# A minibinder against an XRE-family helix-turn-helix protein

The binder covered a mostly helical face of a Streptosporangium transcriptional regulator with an XRE-family HTH domain, where nonpolar side chains lay among charged and polar ones. The starting design, an 81-residue minibinder, met this face with its second and third helices.

Target sequence: MRDITRARQQMGARLKELRLDAKMTGRQLAARYGWQASKVSKLENGRQTPSADDIRSWCDAVQDYSG

Starting binder: MSEEEEEEEAQRLLEEAKRYIARKMKEAGVSPRFYSLVDSFLTLAKNLHIAAHGYGGIEEAMRRIVEAAEEIVEVLARKAR

All complex structures were computed, and every effect on binding was inferred from those models rather than measured. Each step made one or more replacements in the parent, the best design up to that point.

## Helix 2 and its neighbours around target R14 and L18

Carrying S36E, the binder was probably no different in affinity from the parent. Binder S36 had only grazed target R14, whereas the glutamate lay against it and formed a salt bridge. Exposed charge pairs compete with water, which may be why this one added nothing evident. S36 stayed.

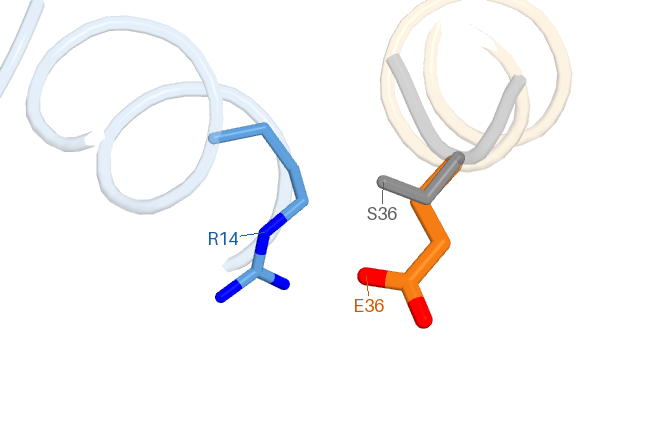
S36E beside target R14, with the old side chain in gray, the new one in orange and target residues in blue. Dashes in these pictures mark polar contacts in a single prediction; the text follows the consensus of the predictions, so the two can differ.

The R33V/I72M replacements sharply reduced predicted affinity and were dropped. Binder R33 had brushed target L18, D21 and V62, while valine only skimmed L18. On helix 3, I72 had rested on target I55 and R56, and methionine exchanged R56 for A52. Either change could have been responsible.

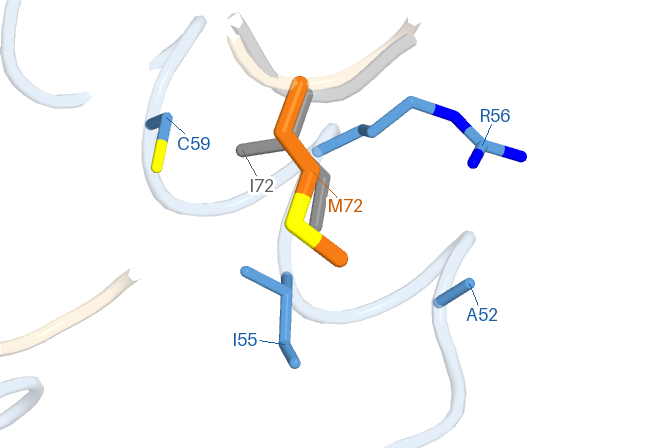
I72M with target A52, I55, R56 and C59.

R33K was likely an improvement, and this variant became the parent. Lysine settled against target L18, which arginine had touched only lightly, although binder I72 lost its contact with target R56. Lysine's slimmer end may have let its hydrocarbon stem lie closer to the leucine, a reach that valine lacked.

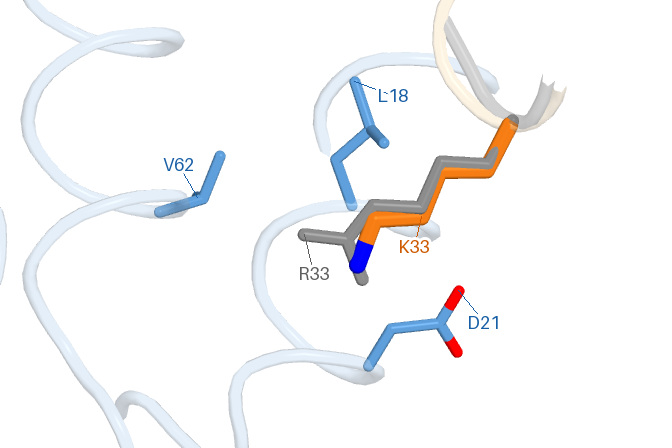
R33K with target L18, D21 and V62.

With S40Y/E71W, affinity was expected to decrease, so the parent was kept. Tyrosine extended binder position 40 from target M11 to Q10 and R14 as well. Tryptophan gave up E71's salt bridge with target R56 and lay across A52, D53 and R56, while binder A51 drew away from target I4. The bulky rings reached more surface but may have disturbed the seating of the helices.

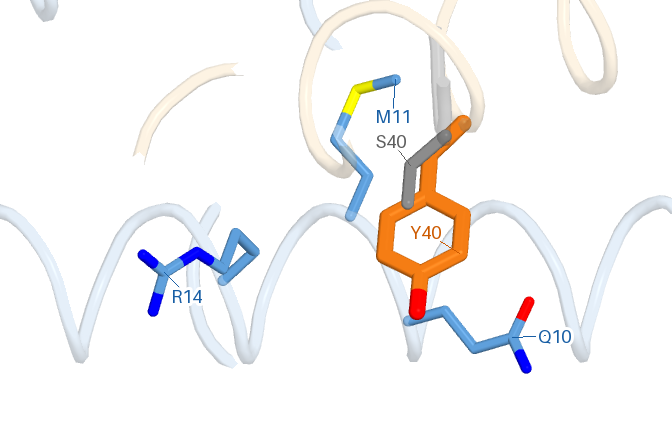
S40Y with target Q10, M11 and R14.

Carrying L37I, the binder was probably much weaker than the parent, and leucine was retained. Both side chains contacted target M11, R14, L15 and L18, but with isoleucine, binder F41 lost its hold on M11. Isoleucine branches next to the backbone, so it plausibly filled this nonpolar hollow differently and displaced its neighbour.

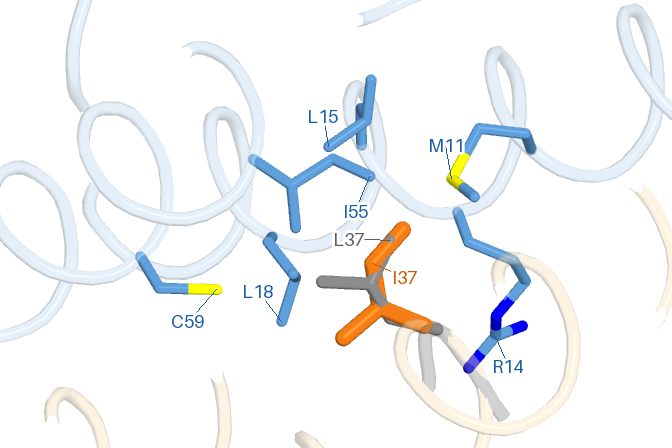
L37I among target M11, R14, L15, L18, I55 and C59.

## Helix 3 and F34 around target R56 to Q63

The V75I/L76K replacements greatly lowered modelled affinity and were discarded. Binder V75 had covered target R56, C59 and D60, with a backbone hydrogen bond to Q63; isoleucine kept only R56. Lysine preserved L76's contact with target C59 and hydrogen-bonded to the C59 backbone and to Q63, but binder E71 lost its salt bridge. The new polar bonds apparently did not make up for the looser fit.

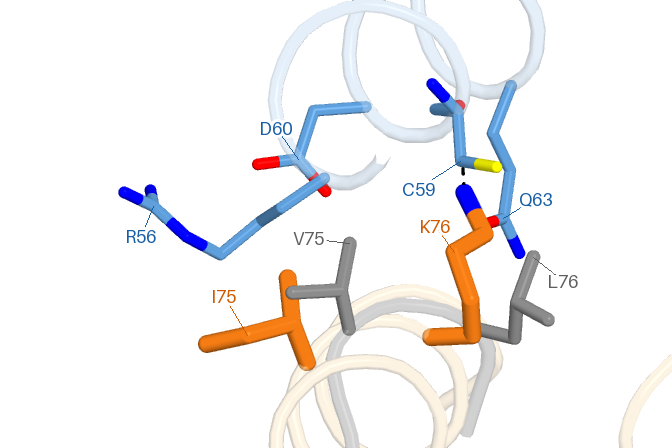
V75I/L76K with target R56, C59, D60 and Q63.

L76Y was likely a major setback and was not kept. Binder L76 had sat against target C59, but with tyrosine the complex could not be modelled reliably. A large ring may not have fitted there, though no trustworthy contacts were available to show it.

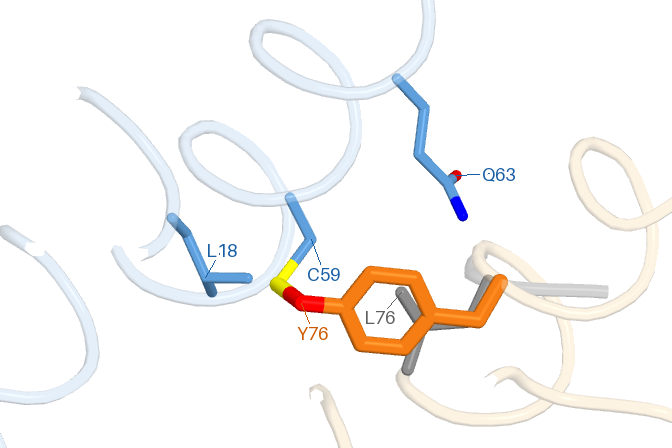
L76Y with target L18, C59 and Q63.

With E71L, affinity was expected to stay put, and the parent stood. Leucine lost the salt bridge to target R56 and made only glancing contact with it. Meanwhile, binder K33 paired with target D21 and binder I72 regained R56. Either the bridge at position 71 was dispensable or those gains offset its loss.

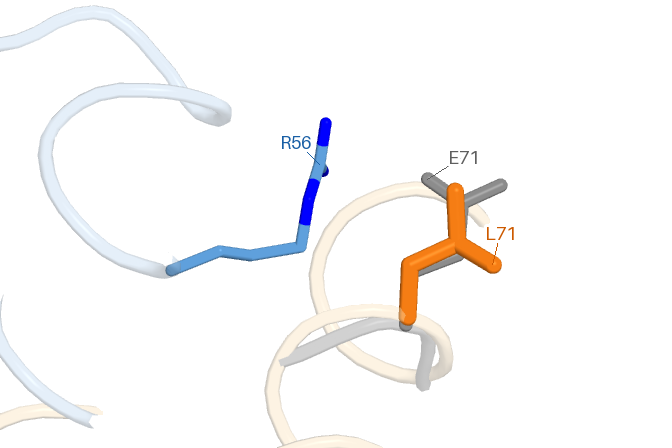
E71L beside target R56.

Carrying F34D/E71D, the binder was probably far weaker than the parent, and both replacements were dropped. Binder F34 had nestled against target L18, V62 and Q63, and E71 had paired with target R56, but the variant had no dependable placement. Putting a charge on a largely nonpolar patch was the likelier cause, since position 71 had tolerated leucine, but neither aspartate was tested alone.

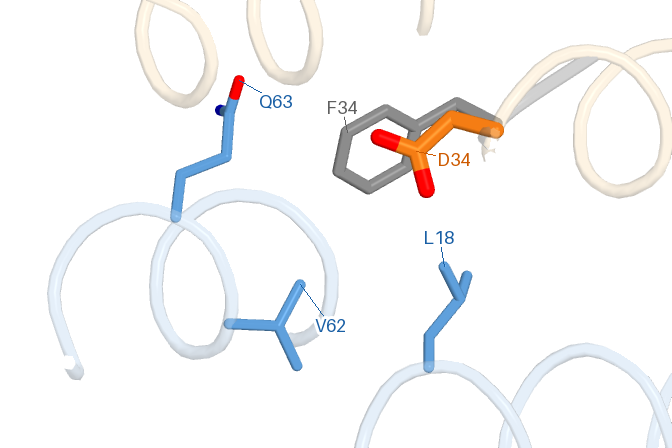
F34D with target L18, V62 and Q63, shown with the variant laid onto the parent's pose.

The F34Y replacement was neutral with respect to predicted affinity, and phenylalanine stayed. Tyrosine held on to target L18 but no longer lay against V62 or Q63. An aromatic ring on L18 may have been enough at this binder position.

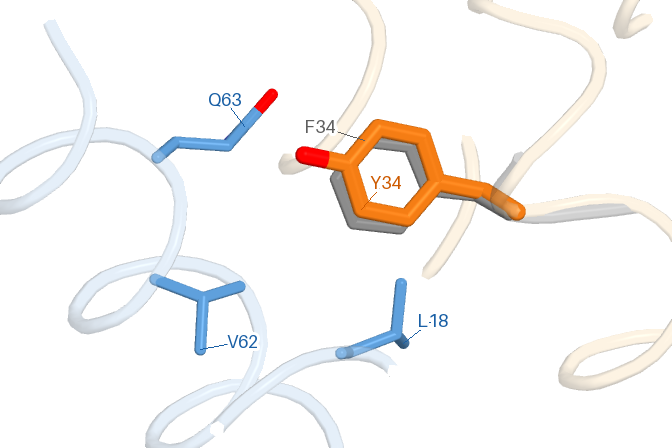
F34Y with target L18, V62 and Q63.

## The target's N-terminal helix and the margins of the site

L44M/A51S was likely a wash and was not carried forward. Binder L44 had leaned on target A7 and R8 in this parent, whereas the flexible methionine reached A7, M11 and the loop residues T49 and P50. Serine gave up binder A51's contact with target I4. Both replacements may have been harmless, or their effects may have cancelled.

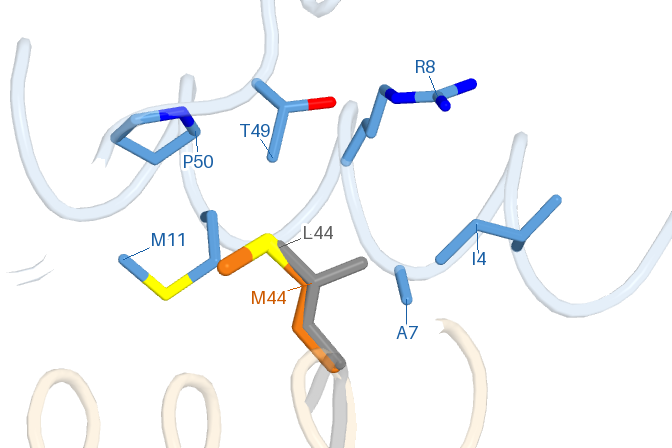
L44M with target I4, A7, R8, M11, T49 and P50.

With N47H, affinity was expected to increase, and the variant became the new parent. Histidine lay against target D3, as asparagine had, and further along the helix binder K33 formed a salt bridge with target D21. The ring may have suited the acidic edge better, but the contacts did not clearly explain the gain: the same K33 bridge had appeared with E71L without a net benefit.

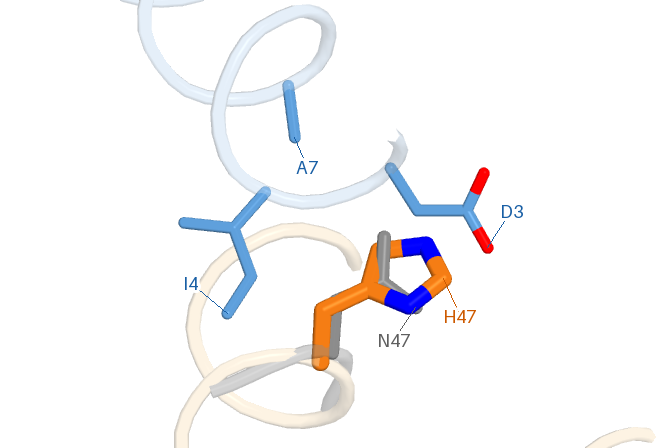
N47H with target D3, I4 and A7.

Carrying R78K, the binder probably bound about as well as the parent, which was retained. Binder R78 had paired with target D60 in the starting design, but by this step it made no persistent contact, and neither did lysine. Swapping one exposed positive charge for another presumably changed little.

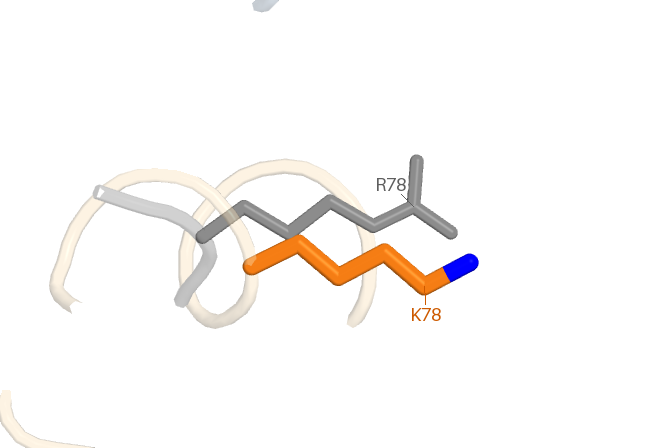
R78K, with no target residue close enough to be drawn.

## The nonpolar strip and its ends, from target A7 to Q63

The F41L/L76F replacements cut predicted affinity severely and were discarded. Binder F41 had contacted target M11, A52 and I55, and the smaller leucine no longer reached A52. Phenylalanine at binder position 76 still met target C59, but binder V75 lost C59, I72 lost target I55, and the K33 bridge broke. A ring wedging helix 3 away would fit the L76Y result, although lost bulk at position 41 could also have contributed.

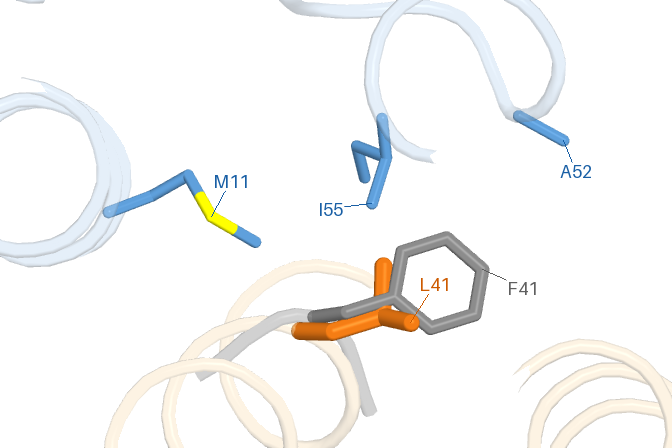
F41L with target M11, A52 and I55.

L44I/A51L was likely a large setback, so the parent stayed. Isoleucine kept binder L44's contacts with target A7, R8 and M11, and leucine at position 51 only grazed target I4, as alanine had. The losses lay further along helix 2, where binder L37 came away from target R14 and L18, and K33 from target D21.

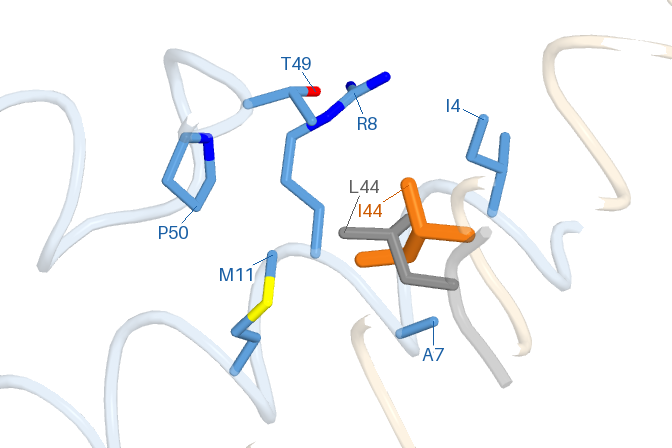
L44I, from the L44I/A51L variant, with target I4, A7, R8, M11, T49 and P50.

With L44I alone, affinity was again expected to fall steeply, and leucine was kept. Isoleucine retained target A7 and M11 but lost R8, while binder L37 again left target R14 and the K33 bridge broke. This replacement was thus sufficient for a large predicted loss without A51L. Branching near the backbone, which leucine and methionine both lack, may have shifted the helix.

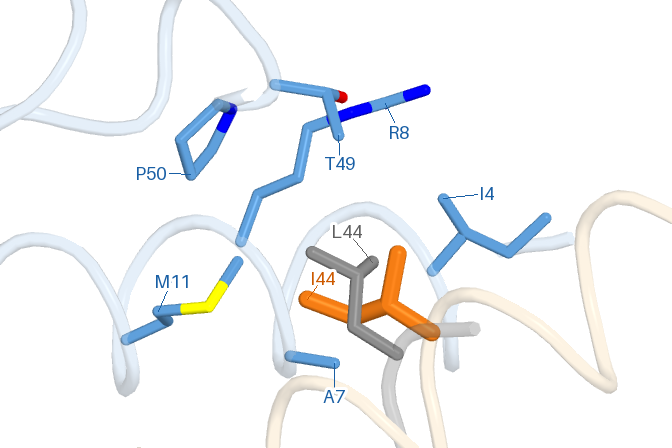
L44I on its own with target I4, A7, R8, M11, T49 and P50.

Carrying S36G/L76P, the binder was probably stronger than the parent, and both replacements were adopted. Glycine, like serine, only skimmed target R14. Proline shifted binder position 76 from target C59 to Q63, lying against it and making a backbone hydrogen bond while binder V75 lost its own bond to Q63. Binder F34 gained target C59, and L37 gained target I55. Proline and glycine usually destabilize helices, but near the binder's C-terminus a compact proline may have let helix 2 settle closer. Neither replacement was tested alone.

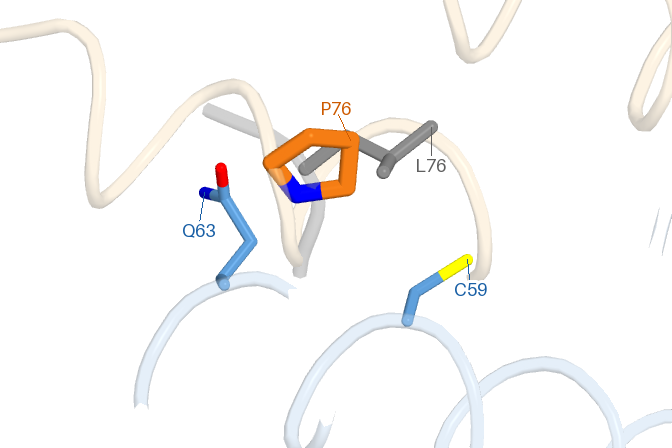
L76P with target C59 and Q63.

## What this target wants from a binder

The best design overall carried R33K/S36G/N47H/L76P. It was predicted to bind far better than the starting design, with a confidently modelled interface.

Final binder: MSEEEEEEEAQRLLEEAKRYIARKMKEAGVSPKFYGLVDSFLTLAKHLHIAAHGYGGIEEAMRRIVEAAEEIVEVPARKAR

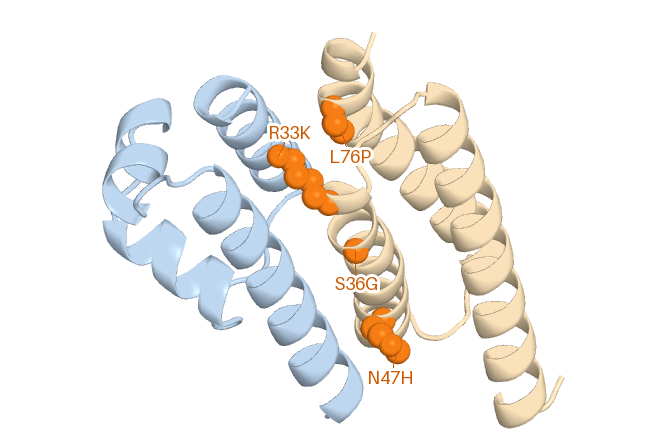
The whole final complex, with the target in pale blue, the binder in pale orange and the side chains that differ from the start as orange spheres.

The predictions favored a closely fitted nonpolar centre. On helix 2, that meant an aromatic residue at 34 against target L18, leucine at 37 over target M11, R14, L15 and L18, and leucine or possibly methionine at 44 by target A7. Binder F41, I72 and V75 covered the target's I55 to D60 stretch, though their replacements were tested only in pairs.

At the edges, the models favored lysine at 33 by target L18 and D21, histidine at 47 by target D3, and proline at 76 by target Q63 together with glycine at 36. Binder L48 and K79 remained untested against target I4 and D64, respectively. Adding a salt bridge at 36 or removing one at 71 made little predicted difference.

The predictions argued against isoleucine at 37 or 44 and tyrosine at 76. Less certainly, because they came in pairs, they disfavored other large residues at 76, a charge at 34, and bulky rings at both 40 and 71.